# Side-chain changes in a minibinder for galactose oxidase

The target is galactose oxidase from Alteromonadaceae, possibly a single domain of it.

Target sequence: MFNSKEQINCSKQVANAWRESHVCNWNKSGAVITYMGNVTGWRDAVRHPQDYCPGCLAFTANGEIWETIGGNDQHGANAWRLISSDVGGDA

Starting binder sequence: NELKKIIKKLIKAIKKVNHYSKRRKKRIIERLKELSEDGELKEGIVEIVKLFAKEYDIPVVIQDKLMEAFKKYFGEEEFDEIFEEALEEASQ

Modelled complex:
């Protein structure tokens, strides 16, 4: 796992702030992508891990948290892995 | 020309996008260079928006650069419509 629990929580806060600053429908769905504690992009769904360096986080609208794992920054990550479920605020 | 200027700015921004793999940066830069070789300004900007919306995430810095360029030459409303259409297309 490339991100500590504290890093994930900080990234979640900036991702939530990014969604709150946007009012169009696409910012209320999909996944907000963060890297090194910053919002870097948005995507319709969590896929294509090879596009990303290892250690990216994706925060889905339904509260799932995904992380790119494996691979390297040259060729991209091997997979997206669900690292925490924040659905319902209990995970 | 203006399209080439915009594309040079996008390439500089892509090199700074640290969440992309180097392989993805290389592919995007190659595609951007192809779009700059022979194109009208408006159509070139539309193709760039579709490229990013259709294939992967929209980096915040790229969205900002494209919005600045499009507003300068065309209008905010037209950019928003094209951008949203491209996002909807990519999300299917």
């Amino acid at each position: 796992m490339f991100n500590s629990k504290e890093q994930i929580n900080c990234s979640k806060q900036v991702a939530n702030a990014w969604r709150e600053s946007h009012v169009c429908n696409w910012n209320k769905s999909g996944a907000v992508i963060t890297y090194m504690g910053n919002v870097t992009g948005w995507r319709d769904a969590v896929r294509h891990p090879q596009d990303y360096c290892p250690g990216c986080l994706a925060f889905t609208a339904n509260g799932e948290i995904w992380e790119t794992i494996g691979g390297n920054d040259q060729h991209g990550a091997n997979a997206w892995r669900l690292i925490s479920s924040d659905v319902g605020g209990d995970a | 020309n203006e399209l080439k200027k915009i594309i040079k700015k996008l390439i500089k921004a892509i090199k700074k996008v640290n969440h992309y793999s180097k392989r993805r940066k290389k592919r995007i830069i190659e595609r951007l260079k192809e779009l700059s070789e022979d194109g009208e300004l408006k159509e070139g900007i539309v193709e760039i928006v579709k490229l990013f919306a259709k294939e992967y995430d929209i980096p915040v810095v790229i969205q900002d650069k494209l919005m600045e360029a499009f507003k300068k030459y065309f209008g905010e409303e037209e950019f928003d419509e094209i951008f949203e259409e491209a996002l909807e297309e990519a999300s299917q």

All structures and effects on binding described here were computationally predicted, and none was measured.

## 1. Binder positions 56 and 87

According to the structural model, changing tyrosine 56 to aspartate and leucine 87 to isoleucine decreased binding. Tyr56, in a loop, had grazed target Arg43 and Asp51, while Leu87, in helix 5, had rested on target Trp42. The variant could not be placed reliably on the target. A new carboxylate near target Asp51 may have been repelled, but the two changes could not be judged separately. The starting design remained the parent sequence.

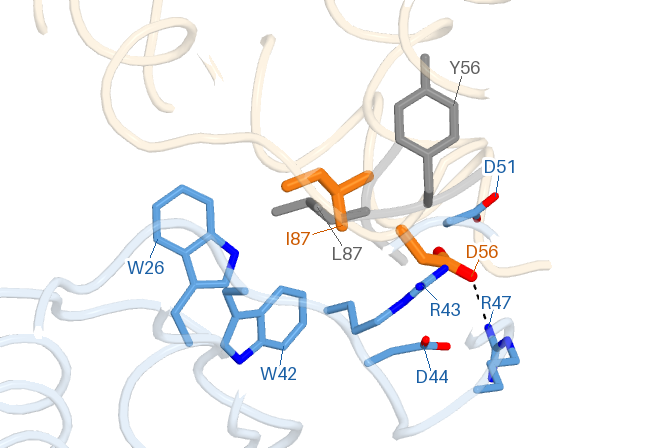
Tyrosine 56 to aspartate and leucine 87 to isoleucine near target Trp42, Arg43 and Asp51, with old side chains gray, new ones orange and target residues blue. The close-ups each come from a single predicted structure, whose polar contacts are dashed; some don't hold up in repeat predictions, and the text doesn't count them.

## 2. Binder positions 24 and 55

With arginine 24 changed to aspartate and glutamate 55 to histidine, predicted affinity was lower than that of the parent sequence. Arg24, in helix 2, had formed a salt bridge with target Asp51, and the backbone of Glu55, in helix 3, had hydrogen-bonded to target Arg43. No dependable complex emerged, plausibly because an attractive charge pair had become a repulsive one. Both changes were dropped.

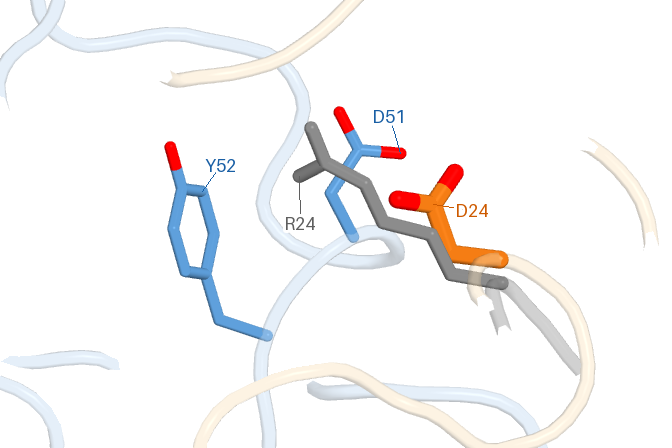
Arginine 24 to aspartate beside target Asp51 and Tyr52.

## 3. Binder positions 18, 87 and 90

For asparagine 18 to phenylalanine, leucine 87 to isoleucine and alanine 90 to methionine, the prediction was a decline in affinity. Asn18, in a loop, had lain against target Tyr35 and Leu87 against target Trp42, while Ala90, in helix 5, had skimmed target Asp44 and Arg47. The variant's position was uncertain, so crowding by the larger side chains remained a conjecture. None was kept.

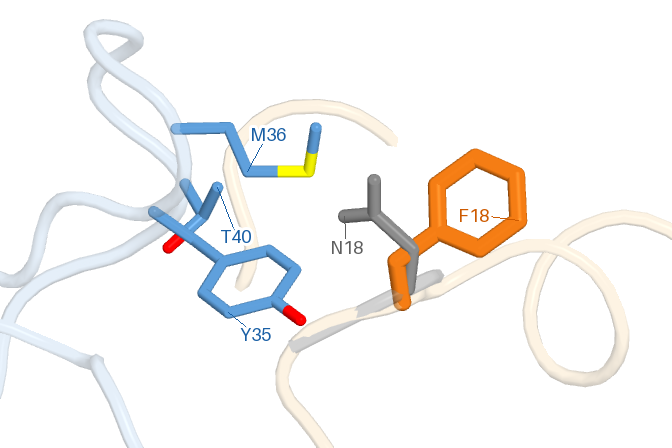
Asparagine 18 to phenylalanine near target Tyr35, Met36 and Thr40.

## 4. Binder position 21

On changing serine 21 to histidine, predicted binding worsened sharply. This loop serine had hydrogen-bonded to the backbone of target Gln50, and its own backbone had paired with that of target Asp51. The variant found no convincing orientation. A small hydroxyl can approach a main chain closely, whereas an imidazole ring probably could not fit the same space. Serine stayed.

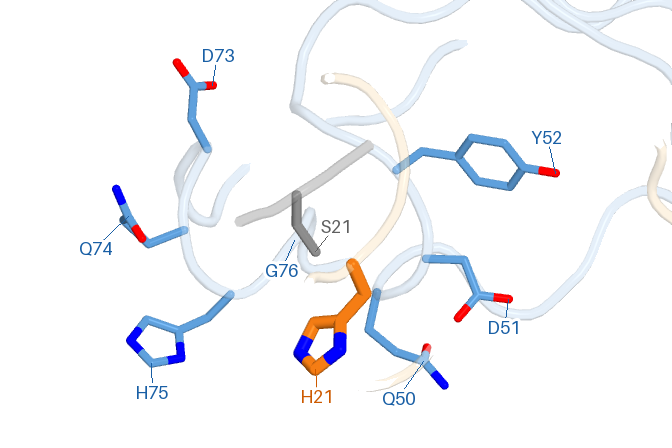
Serine 21 to histidine among target Gln50, Asp51, Gln74 and His75.

## 5. Binder position 55

With glutamate 55 changed to isoleucine, the binder was predicted to rank alongside the parent sequence. The backbone hydrogen bond to target Arg43 gave way to a glancing contact, while binder Tyr56 settled against target Asp44. Either that contact compensated or the bond had mattered little. The change was not adopted.

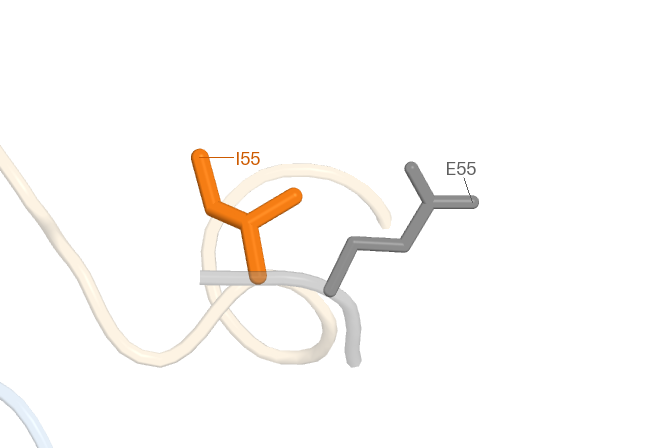
Glutamate 55 to isoleucine, with no target residue near enough to be drawn.

## 6. Binder positions 24 and 56

In the model, arginine 24 to threonine together with tyrosine 56 to phenylalanine increased binding. Thr24 still touched target Asp51, with a hydrogen bond replacing the salt bridge. Phe56, lacking tyrosine's hydroxyl, now bonded through its backbone to target Arg43. A short hydrogen-bond donor apparently served target Asp51 well enough, although the gain could not be assigned to either change. This variant became the parent sequence.

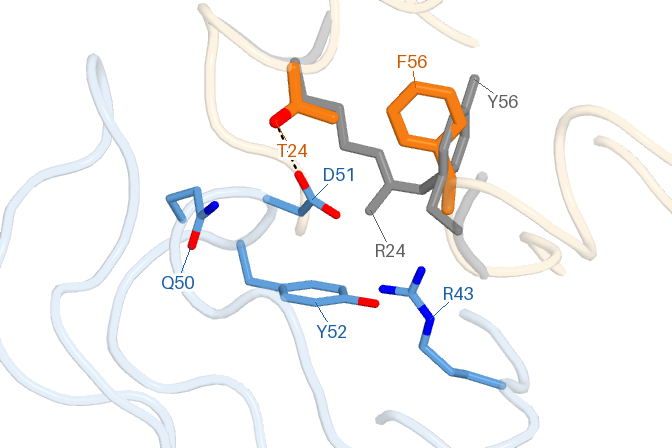
Arginine 24 to threonine and tyrosine 56 to phenylalanine near target Arg43, Asp51 and Tyr52.

## 7. Binder position 60

The valine 60 to leucine variant seemingly had lower affinity than the parent sequence, as computed. Leu60, in helix 4, preserved valine's packing against target Val39 and Thr40 and its backbone bond to the latter, and it also reached target Trp18. The contacts did not explain the loss, though valine's compact shape may have fitted better. Valine was retained.

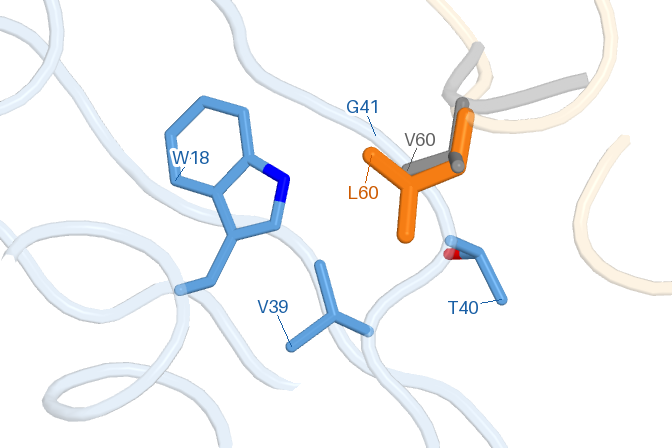
Valine 60 to leucine against target Trp18, Val39 and Thr40.

## 8. Binder positions 55, 59 and 60

Glutamate 55 to methionine, proline 59 to lysine and valine 60 to alanine brought a predicted decline from the parent sequence. Met55 lost the backbone bond to target Arg43, and Lys59, like the loop proline, only brushed target Thr40 and Gly41. Ala60 gave up both valine's packing and its backbone bond. Since position 55 had lost its bond harmlessly in step 5, suspicion fell on the small alanine or the loss of proline's rigidity. All were discarded.

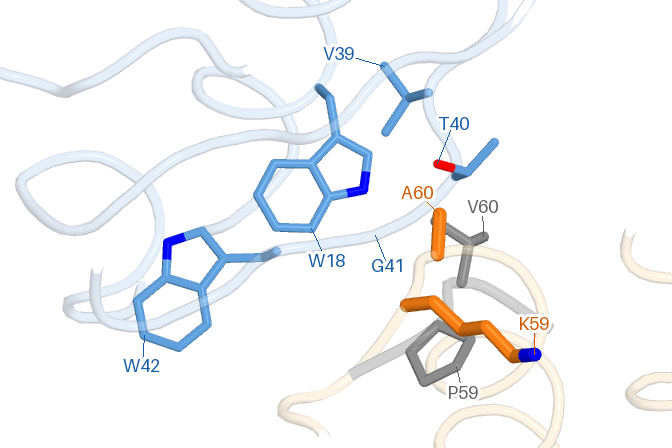
Valine 60 to alanine and proline 59 to lysine near target Val39, Thr40 and Gly41.

## 9. Binder positions 80 and 83

With aspartate 80 to glutamate and phenylalanine 83 to valine, both in helix 5, predicted binding held roughly steady. Neither acid made a lasting contact with the target. Val83 only just reached target Trp26, against which phenylalanine had packed, suggesting that the aromatic ring was dispensable. The parent sequence was left unchanged.

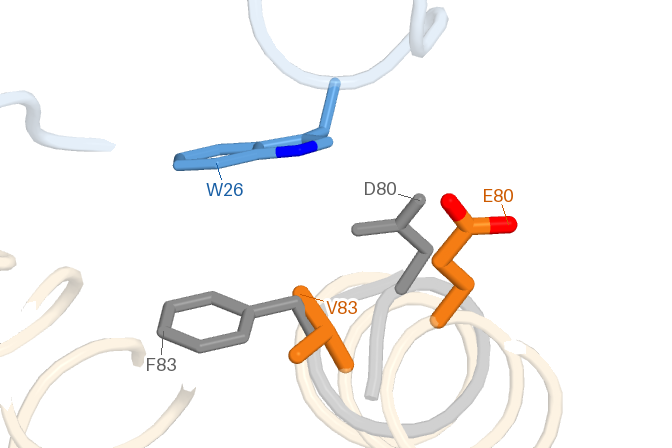
Phenylalanine 83 to valine and aspartate 80 to glutamate, with target Trp26.

## 10. Binder positions 83, 87 and 88

With phenylalanine 83 to valine, leucine 87 to isoleucine and glutamate 88 to arginine, the binder was expected to outrank the parent sequence. Val83 lay against target Trp26, and Ile87 against target Trp26 and Trp42, as their predecessors had. Position 88, also in helix 5, still had no stable contact.

The branched side chains may have fitted the indole rings better, or the charge reversal may have helped at a distance. Isoleucine 87 was evidently acceptable here, despite its part in steps 1 and 3. All three changes were carried forward.

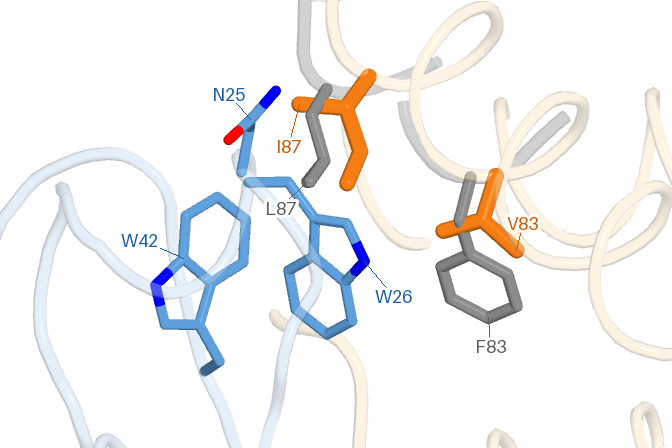
Leucine 87 to isoleucine and phenylalanine 83 to valine near target Trp26 and Trp42.

## 11. Binder positions 56 and 57

According to the model, phenylalanine 56 to leucine with aspartate 57 to asparagine decreased binding. Leu56 leaned on target Asp51 and lost the backbone bond to target Arg43. Asn57, in the same loop, still met target Arg43 and Tyr52 but no longer target Ile33, while binder Ile58 gained contact with target Trp26. Losing the bond or the negative charge beside the target's arginine could have been responsible. Neither change was kept.

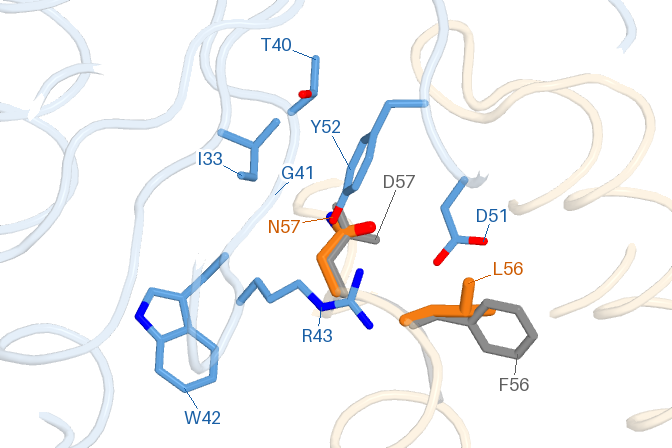
Aspartate 57 to asparagine and phenylalanine 56 to leucine near target Ile33, Arg43, Asp51 and Tyr52.

## 12. Binder positions 19 and 57

For the variant combining histidine 19 to isoleucine with aspartate 57 to glutamate, computed affinity was far below that of the parent sequence. Ile19, in a loop, kept histidine's contacts with target Tyr35 and Thr40 and its backbone bond to target Cys53, but lost target Tyr52. Glu57 hydrogen-bonded to that tyrosine yet left target Ile33, and binder Glu55 lost its bond to target Arg43. As the charge was preserved, shape was the likelier problem at one or both sites. Both were dropped.

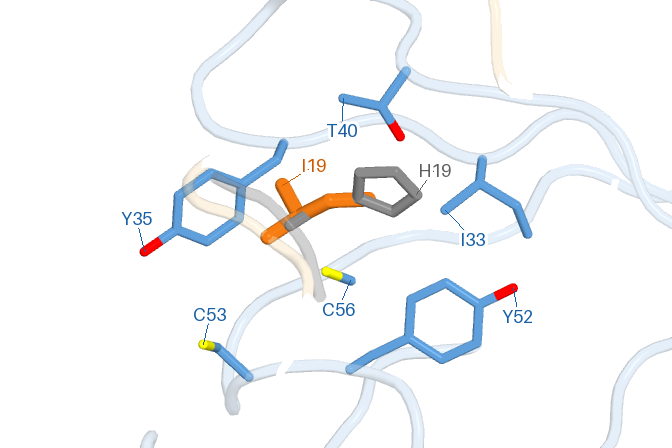
Histidine 19 to isoleucine among target Tyr35, Thr40, Tyr52 and Cys53.

## 13. Binder positions 18, 23 and 57

For asparagine 18 to tryptophan, arginine 23 to glutamine and aspartate 57 to phenylalanine, the prediction was a steep decline. Trp18 extended from target Tyr35 to Met36. Gln23, in helix 2, preserved arginine's backbone bond to target Gln74 and contact with target His75. Phe57 exchanged target Ile33 for Gly41 and Trp42, remaining uncharged beside target Arg43. The wider contact perhaps could not offset the added bulk and lost charges. The parent sequence stood.

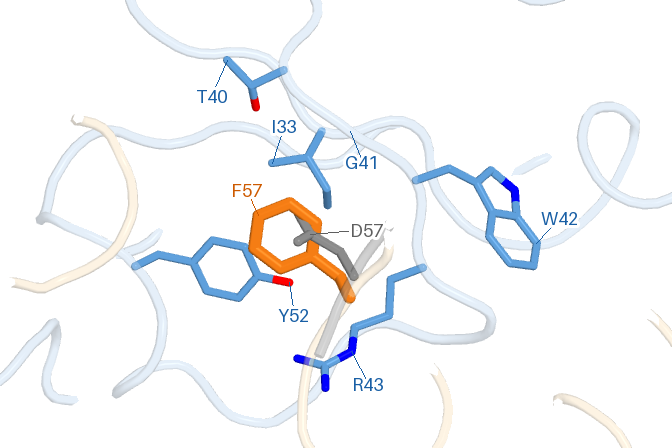
Aspartate 57 to phenylalanine among target Ile33, Trp42, Arg43 and Tyr52.

## 14. Binder position 70

With phenylalanine 70 changed to histidine, predicted binding improved. Neither residue at this helix 4 position made steady contact with the target, but binder Tyr20, in a loop, now packed against target Tyr52. The effect was presumably indirect, perhaps a small shift in how the helices held that loop. The variant became the parent sequence.

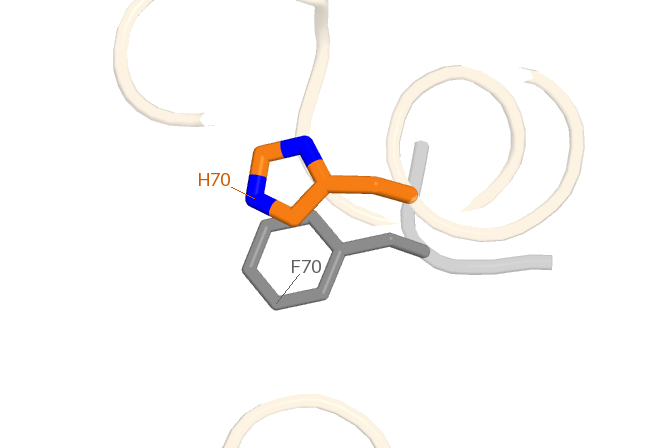
Phenylalanine 70 to histidine, with no target residue near enough to be drawn.

## 15. Binder positions 18, 63 and 80

With asparagine 18 to aspartate, glutamine 63 to aspartate and aspartate 80 to glutamate, the binder was predicted to rank far below the parent sequence. Asp18 stayed on target Tyr35, but Asp63, in helix 4, withdrew from target Trp26, and Glu80 loosened its contact with target Cys24. Binder Tyr20 and Asp57 lost their packing and hydrogen bond, respectively, with target Tyr52, though binder Thr24 gained a bond to the backbone of target Asp51. The new carboxylates probably suited their aromatic neighbors poorly. None of the changes was retained.

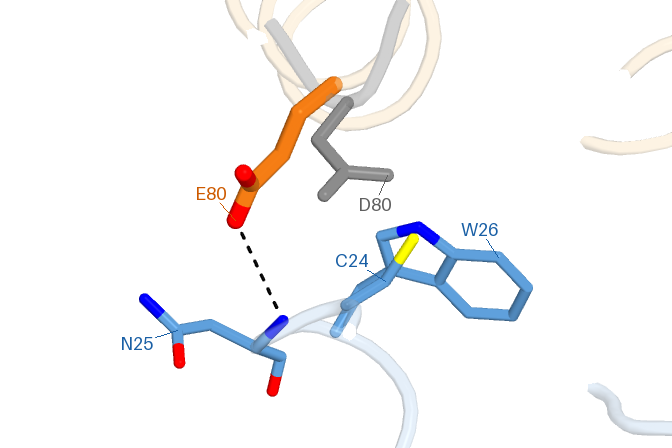
Aspartate 80 to glutamate near target Cys24, Asn25 and Trp26, with the old binder laid onto the new pose.

## 16. Binder positions 20, 23 and 56

In the model, tyrosine 20 to asparagine, arginine 23 to tyrosine and phenylalanine 56 to tyrosine greatly decreased binding. The original residues had packed against target Tyr52, paired backbones with target Gln74 and bonded to target Arg43, respectively. The variant could not be positioned with confidence. Tyr56 had been accommodated in the starting design, which cast more suspicion on the other changes. All were set aside.

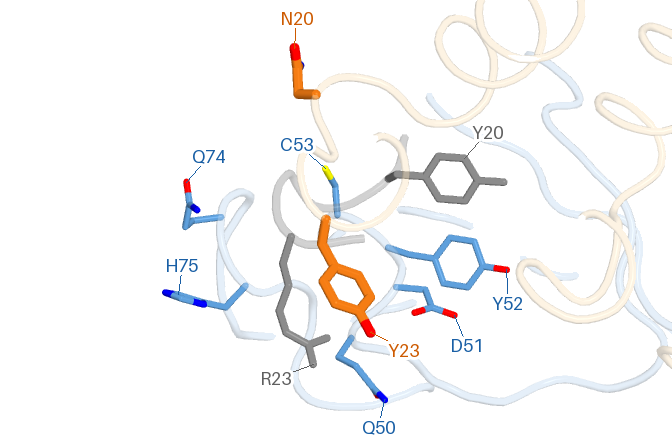
Arginine 23 to tyrosine and tyrosine 20 to asparagine near target Tyr52, Gln74 and His75, with the variant laid onto the earlier design's pose.

## 17. Binder position 18

The asparagine 18 to proline variant had a lower predicted affinity than the parent sequence. Pro18 still touched target Tyr35, and binder Thr24 gained a bond to the backbone of target Asp51. However, binder Tyr20 left target Tyr52, and binder Val60 lost a contact it had acquired with target Trp18. Proline's constrained backbone may have reshaped the loop and shifted the binder. Asparagine stayed.

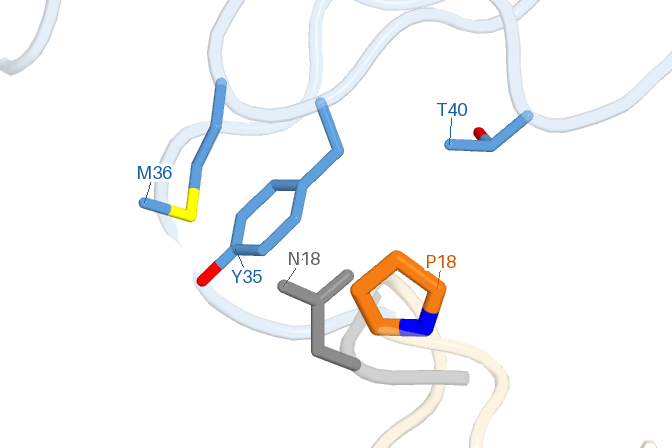
Asparagine 18 to proline beside target Tyr35, Met36 and Thr40.

## 18. Binder position 22

For lysine 22 to glutamate, in helix 2, the prediction was a decline in affinity. The backbone bond to target Asp73 and packing against target Gln74 persisted. Binder Gln63 and Glu84 gained hydrogen bonds to target His22 and Asn25, respectively, but binder Tyr20 again left target Tyr52. Repulsion between the new carboxylate and target Asp73 was a plausible cause. Lysine was retained.

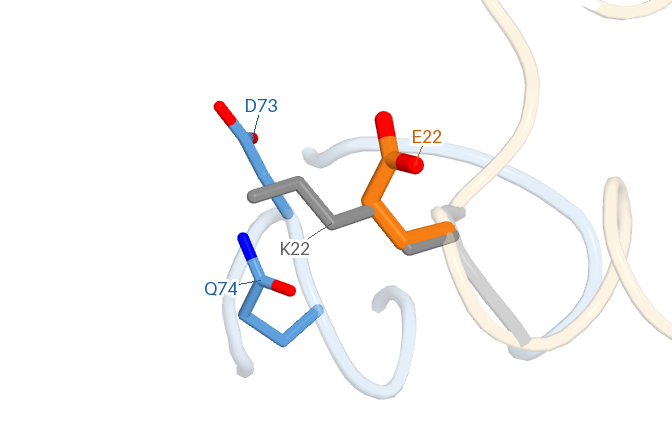
Lysine 22 to glutamate beside target Asp73 and Gln74.

## What the predictions favored

The best design came from step 14 and carried Thr24, Phe56, His70, Val83, Ile87 and Arg88. Its interface was modelled with confidence, and its predicted binding far exceeded that of the starting design.

Final binder sequence: NELKKIIKKLIKAIKKVNHYSKRTKKRIIERLKELSEDGELKEGIVEIVKLFAKEFDIPVVIQDKLMEAHKKYFGEEEFDEIVEEAIREASQ

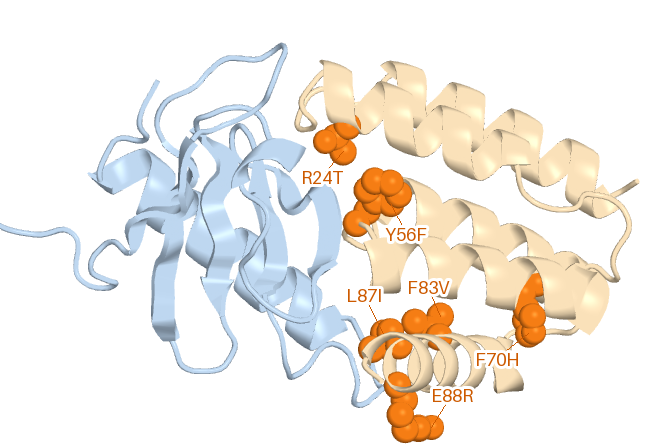
The final complex, with the target pale blue, the binder pale orange and side chains that differ from the start as orange spheres.

Two binder segments carried most of the modelled interface. Residues 18 to 24 made backbone bonds with target Asp51, Cys53, Asp73 and Gln74. Here the predictions favored asparagine at 18, rings at 19 and 20 against target Tyr52, a small serine at 21, and lysine rather than an acid at 22. Target Asp51 was met by a hydrogen-bond donor at binder position 24 and a salt bridge from binder Arg27.

Binder residues 56 to 60 made backbone bonds with target Thr40, Trp42 and Arg43, with phenylalanine at 56, a short acid at 57 and valine at 60 preferred. Binder Gln63 and the branched hydrophobic residues at 83 and 87 covered target Trp26, with position 87 also reaching target Trp42. Several of these preferences rested on combined changes and remained tentative.

The predictions argued against acids near target Asp51 or Asp73, bulk at binder positions 21 and 60, and proline at 18. Extra contacts alone were no assurance of better predicted binding, whereas preserving the backbone pairing and the packing around target Tyr52 was generally favored.